Sequence changes in a minibinder against a turtle V-set domain protein

The target was an immunoglobulin V-set domain-containing protein from Testudines, possibly a single domain of it.

Target sequence: LWRYLRVVTIVLTPPSPVVGGGISLAPQPPPENFLSCSWYRSATVTDPNSLILSYFQYPNPVQTPGPAHTGRETLGPGCALNMAGLMLSDTGNYTVLIPTATNPVRSITVALRVSGKCQPQDPR

Starting binder: SLEKMRKQLKGLKELLALAKRKIAENEAEGSGEALKNARLYETVKGLLQMVIANLKAEIAEAEANQ

Modelled complex:
Amino acid sequence: LWRYLRVVTIVLTPPSPVVGGGISLAPQPPPENFLSCSWYRSATVTDPNSLILSYFQYPNPVQTPGPAHTGRETLGPGCALNMAGLMLSDTGNYTVLIPTATNPVRSITVALRVSGKCQPQDPR
Amino acid sequence: SLEKMRKQLKGLKELLALAKRKIAENEAEGSGEALKNARLYETVKGLLQMVIANLKAEIAEAEANQ
Repeated sequence: LWRYLRVVTIVLTPPSPVVGGGISLAPQPPPENFLSCSWYRSATVTDPNSLILSYFQYPNPVQTPGPAHTGRETLGPGCALNMAGLMLSDTGNYTVLIPTATNPVRSITVALRVSGKCQPQDPR
Repeated sequence: SLEKMRKQLKGLKELLALAKRKIAENEAEGSGEALKNARLYETVKGLLQMVIANLKAEIAEAEANQ
């Protein structure tokens, strides 16, 4: 337990995204002294075809799109994944891999659920 | 510049060496958590190898065009 005093979560902004909108998936707290950020369209980081973006900050920034990159994704400050033009098919698990020089590397998975604007008004 | 690219390459190679050491350390520890960490560092190693290979090609092209 004490090996991992710092808990990282992914915060969704907005928390309930809708089709056609945008979203930010941001690690909180923002990572410090990280070596790279890599985002995967998967609950795991083991399938290279699920890689959306990779970014190496040190020594100079380099960003590379992966096979799962659709053109709607960008990387923001603090390793945040930004997606525009959301579709229902964007619903699913997303994982970020954030190695640092000093701490154990972490992967953090978050579930994204994209809703249509027309909410069911009748339970049927 | 070529000097900037060569410094970048050196830094990336140092990161690659770090990733390799972390893999070896976690594999030697051998616990389930350590082996999970080793697998994550393998992913980091693979990404670094790709970026290093691309940068080496850029440097070689720049050297040829001097």

All structures and effects on binding described here came from computation, not measurement.

With L18Y/L40I, the predicted complex seemed more loosely bound than with the starting design. The mutations put an aromatic ring in the binder's helix 1 and a β-branched side chain in helix 2. Neither design could be placed reliably on the target, so contacts offered no explanation. The start remained the incumbent, the best design so far and the parent of the next mutant.

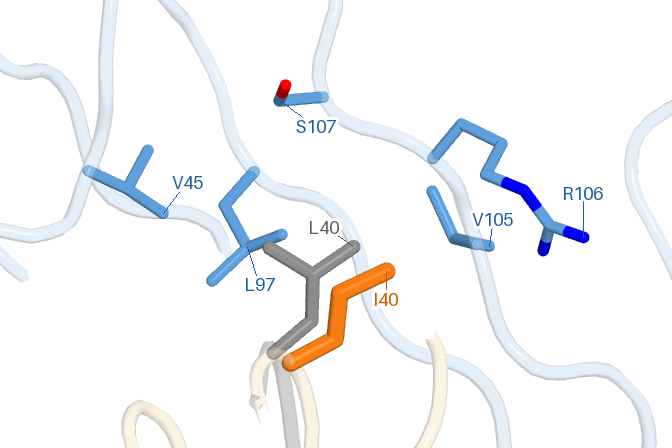
L40I near target V45, L97 and V105, with the old side chain gray, the new one orange and target residues blue. Each close-up shows one of several predicted models, with close polar atoms joined by dashes; some don't hold up in repeat predictions, and the text doesn't count them.

The change G11I/E33V made the binder's modelled hold looser. It replaced a glycine in helix 1 and a glutamate in helix 2 with hydrophobic residues. The binding geometry again stayed uncertain, leaving the cause unknown, and both mutations were dropped.

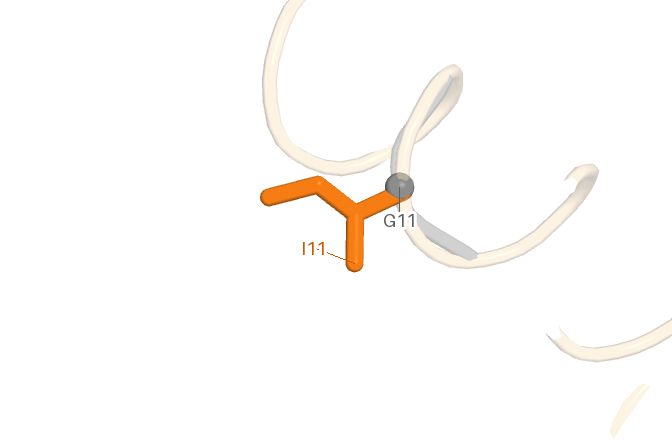
G11I, with the old binder laid onto the new pose and no target residue near enough to draw.

Bearing L15F, the binder was predicted to bind far more strongly. It now took a well-defined position, with F15 on helix 1 resting against target L35, S36, F56, Y58 and P99. This lone mutation accounted for the gain. Leucine and phenylalanine are both hydrophobic, so the likely advantage was shape: a broad, flat ring could span this patch and meet its two aromatic residues. The mutant became the incumbent.

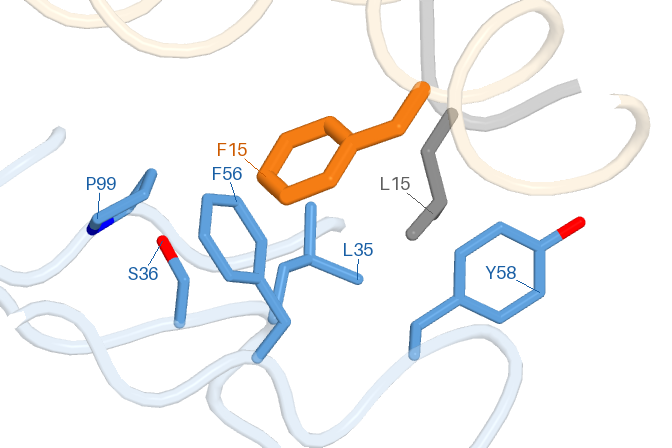
L15F among target L35, S36, F56, Y58 and P99.

The F15Q/L48W mutant fell far below the incumbent in predicted binding. Glutamine replaced the ring with a polar amide, while tryptophan enlarged a helix 2 residue that had lain against target F56. No dependable pose survived. Losing the ring was a plausible cause, although crowding at binder position 48 could have contributed.

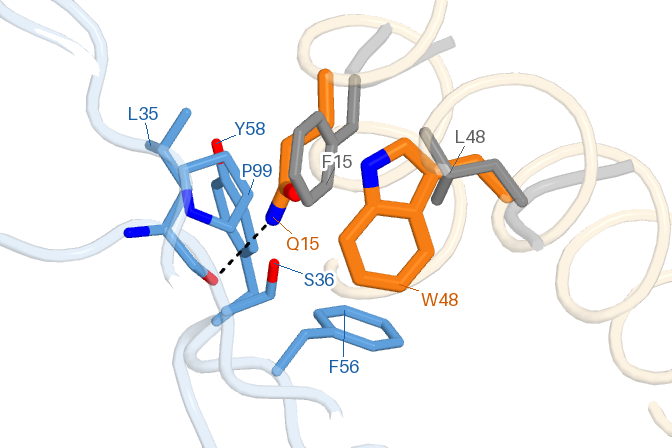
F15Q/L48W with target L35, S36, F56, Y58 and P99.

Modelling F15K suggested much poorer binding. Where phenylalanine had covered the patch around target L35 and F56, lysine left the binder without a settled placement. Burying a charge among mostly nonpolar residues is costly, which probably compounded the loss of the ring.

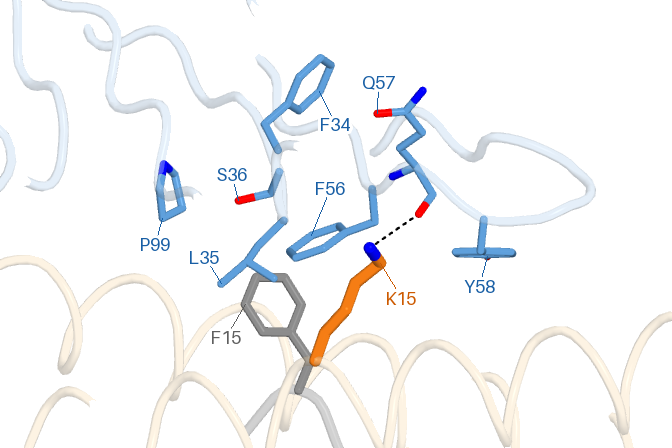
F15K beside target residues including L35, F56, Y58 and P99.

When F15V was examined, computed binding was greatly diminished. Valine still touched target L35 and Y58 but no longer reached S36, F56 or P99. Binder L18 gained packing with target L35 and A101, and binder K22 a hydrogen bond to the A101 backbone, while binder T43 lost its bond to the target V45 backbone. Hydrophobicity without reach was apparently insufficient, and F15 stayed.

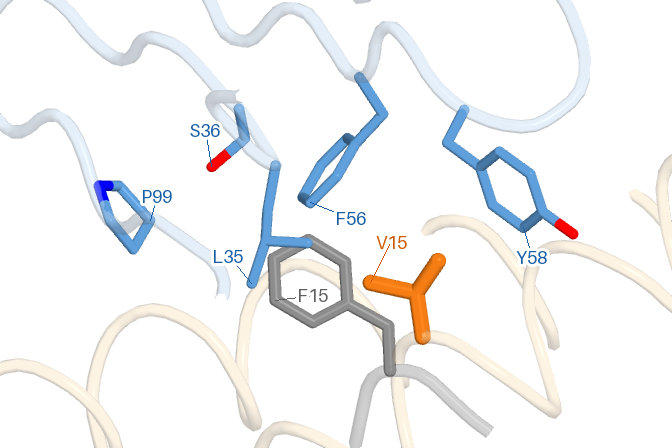
F15V with target L35, S36, F56, Y58 and P99.

With G11M/T43N, the modelled complex seemed far more loosely bound. Binder G11 had only grazed target Y58 and P59, whereas T43 on helix 2 had contacted target V45 and L97 and hydrogen-bonded to the V45 backbone. The mutant could not be positioned with confidence. Asparagine lacks threonine's methyl group and may have suited those nonpolar neighbours poorly, or methionine may have needed more room than glycine left.

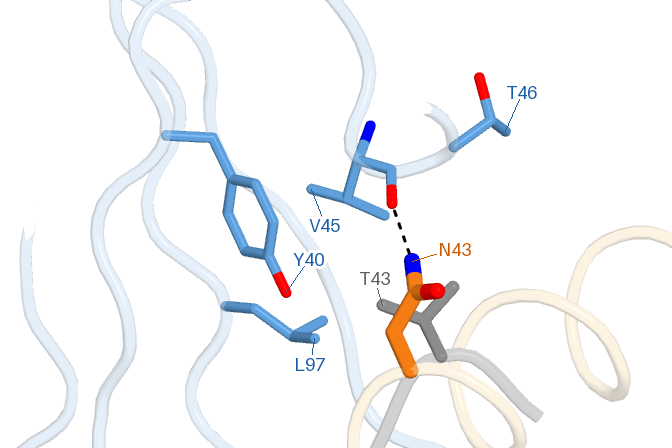
T43N near target Y40, V45, T46 and L97.

The change K7E/V51A tightened the binder's predicted hold. Position 7 on helix 1 just brushed target N60 with either charge, and position 51 on helix 2 met target F56 at either size. The differences lay elsewhere. Binder Q8 left target P59 to pack against V62 and hydrogen-bond to the P61 backbone, and binder N37 gained contact with target P104. Binder L12 lost target P59, and binder T43 lost its backbone bond to target V45. The smaller alanine may have let the helices settle differently, but neither mutation was tested alone. Both joined F15 in the new incumbent.

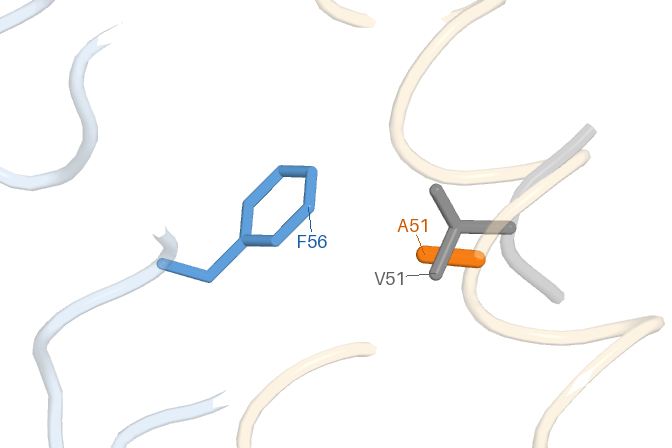
V51A beside target F56.

Carrying L40Y/A51V, the binder was expected to bind much less strongly. Its new tyrosine kept leucine's contacts with target L97, V105 and S107 and added V45, while the restored valine still met target F56. However, binder Q8 lost its hold on target P61 and V62, and binder N37 lost a hydrogen bond to the target V105 backbone. Extra bulk at either site may have displaced these contacts, illustrating that a side chain can touch more of the target while the whole design fares worse.

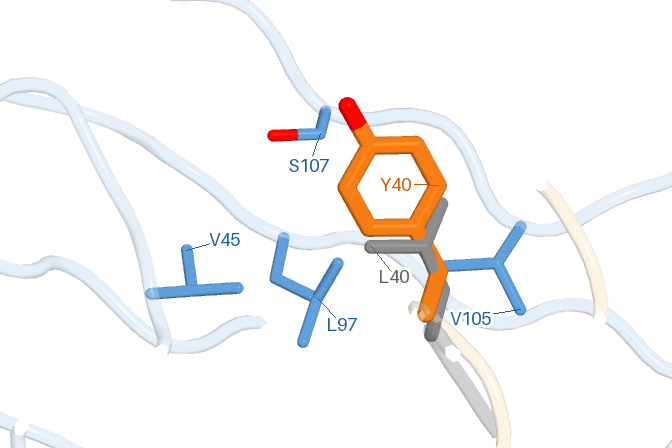
L40Y among target V45, L97, V105 and S107.

The N54E mutant underperformed the incumbent in computed binding. On helix 2, N54 had made marginal contact with target T64, and glutamate found no lasting partner. Binder Q8 traded target P61 and V62 for a bond to the N60 backbone, binder E14 gained a hydrogen bond to target Y58, and binder N37 lost target P104. A peripheral mutation thus appeared to shift distant contacts, and N54 was retained.

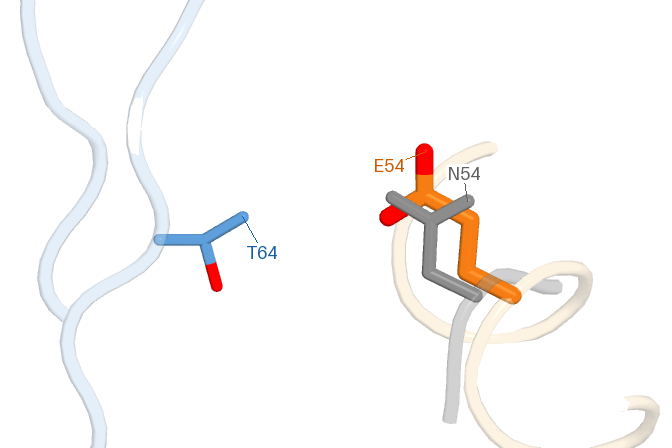
N54E near target T64.

Evaluating K22W/L40T suggested far poorer predicted binding. K22 on helix 1 had skimmed target A101, and tryptophan instead lay against target L35. Threonine at binder position 40 kept target V105 but gave up L97 and S107, and nearby binder N37 lost both target P104 and its bond to V105. The smaller, more polar threonine plausibly loosened this part of helix 2, though the tryptophan could have shared the blame.

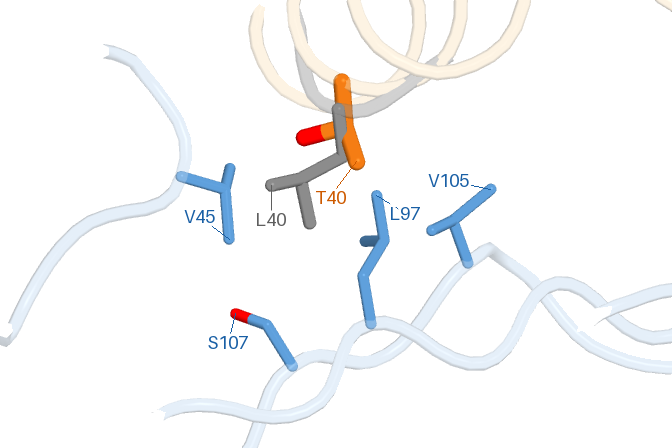
L40T with target V45, L97, V105 and S107.

Next came L12Y/F15M, which diminished modelled binding. Tyrosine on helix 1 preserved leucine's contact with target F56. Methionine also reached F56 but lost the ring's contacts with target L35, S36 and P99. Binder Q8 moved from target P61 to P59 and N60, and binder T43 regained its bond to target V45, while binder N37 lost its bond to target V105 and binder A51 left target F56. Flexible methionine seemed only a partial substitute for the ring, although its effect was not isolated.

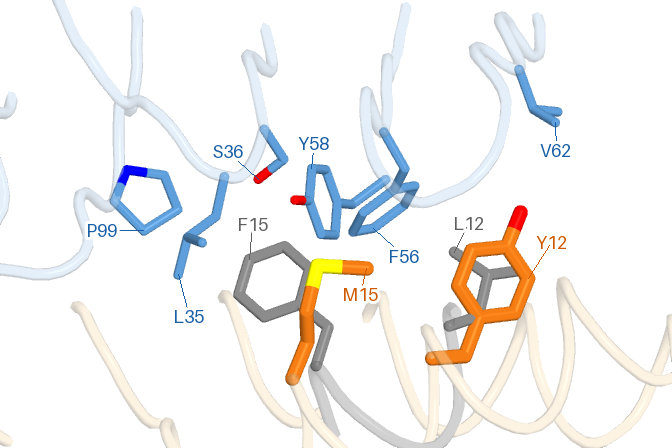
L12Y/F15M with target L35, S36, F56, Y58, V62 and P99.

With K22M/Y41E, the computed complex seemed much more loosely bound. Y41 on helix 2 had leaned on target V105 and hydrogen-bonded to the target T100 backbone, while binder K22 had scarcely met the target. The mutant had no trustworthy pose. Exchanging an interface ring for a negative charge was the likelier cause, without excluding an effect of K22M.

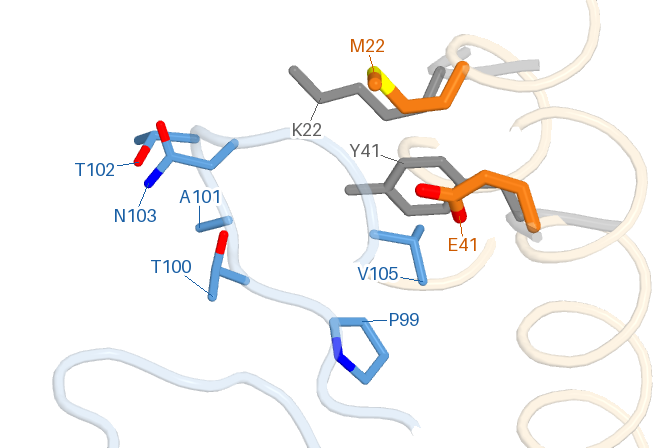
K22M/Y41E near target P99, T100, A101 and V105.

The change F15E/N37L left the predicted hold far looser. It put a carboxylate where the binder's ring had met target L35, S36, F56 and P99, and removed the asparagine that had touched target P104 and bonded to the V105 backbone. Leucine's side chain cannot form hydrogen bonds. No clear binding arrangement emerged, and either loss could have been responsible.

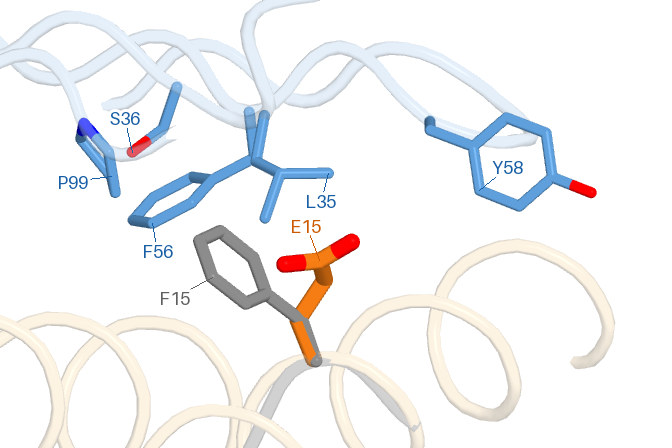
F15E, with the mutant laid onto the earlier design's pose beside target L35, S36, F56, Y58 and P99.

Bearing T43M/L47Y, the binder was predicted to bind far less strongly. These residues sat one turn apart on helix 2, T43 against target V45 and L97, and L47 against target L51 and F56. After both were enlarged, the binder's placement became uncertain, perhaps because this closely packed face had little spare room. The incumbent was kept.

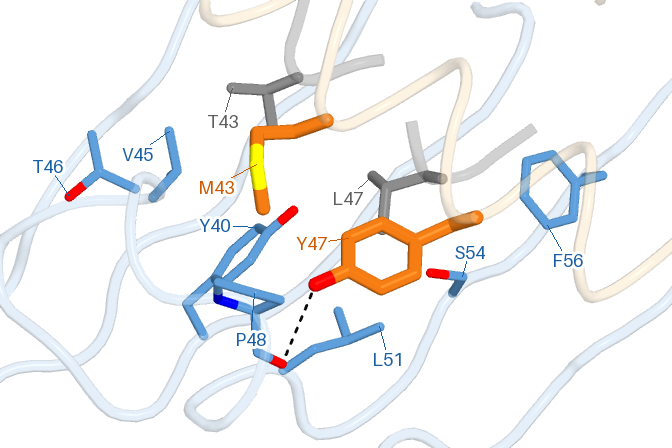
T43M/L47Y near target Y40, V45, L51, S54 and F56.

The E33D/Y41W mutant far outperformed the incumbent in predicted binding. Position 33 on helix 2 had no persistent target contact before or after. Tryptophan at binder position 41 gave up tyrosine's bond to the target T100 backbone, kept V105 and added L35 and P99. Binder F15 exchanged target P99 for Y58, binder L18 also reached Y58, and binder E14 met target P59, while binder L40 lost target L97. The larger ring's nonpolar packing probably outweighed the lost hydrogen bond, though a contribution from E33D could not be excluded. Both mutations were kept.

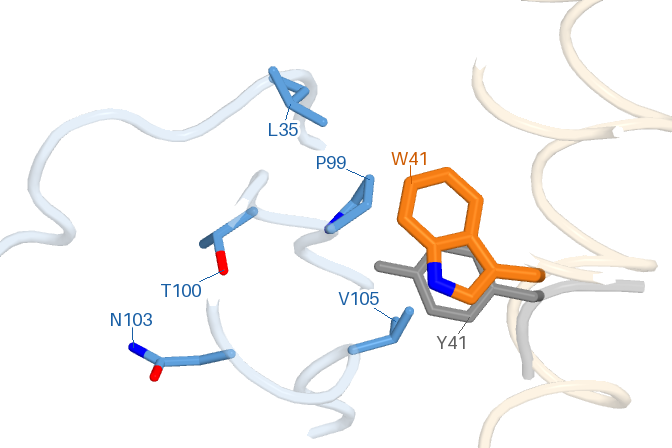
Y41W among target L35, P99, T100, N103 and V105.

The best design overall carried K7E/L15F/E33D/Y41W/V51A. It had a confidently modelled interface and was predicted to bind far better than the start.

Final binder: SLEKMREQLKGLKEFLALAKRKIAENEAEGSGDALKNARLWETVKGLLQMAIANLKAEIAEAEANQ

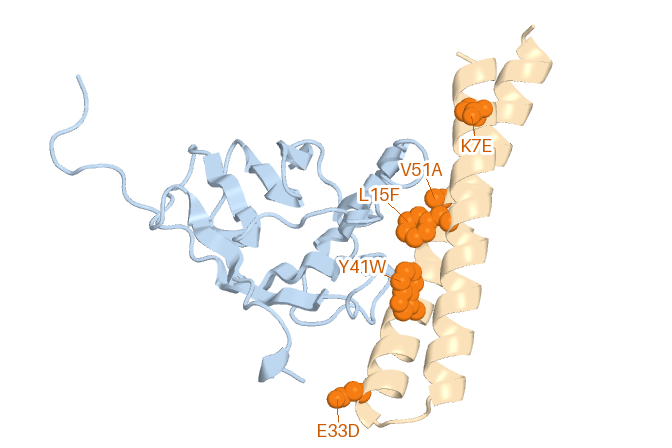
The whole final complex, with the target pale blue, the binder pale orange and side chains that differ from the start as orange spheres.

The predictions favored a binder with two aromatic anchors on a largely nonpolar target surface. The clearest preference was phenylalanine at position 15, against target L35, S36, F56 and Y58. Tryptophan at 41, tested only alongside D33, covered target L35, P99 and V105. Around these, the favored design used modestly sized side chains: L12, L47, L48 and A51 around target F56, and L40, T43 and V44 across target V45, L97, P99 and V105. Its polar Q8, K22 and N37 supplied hydrogen bonds to the target backbone at P61, A101 and V105, respectively.

The predictions disfavored aliphatic, polar or charged replacements for binder F15, and glutamate at 54. With less certainty, because the mutations came in pairs, they also argued against a charge at binder position 41, replacing L40 or N37, and adding bulk at 43, 47, 48 or 51.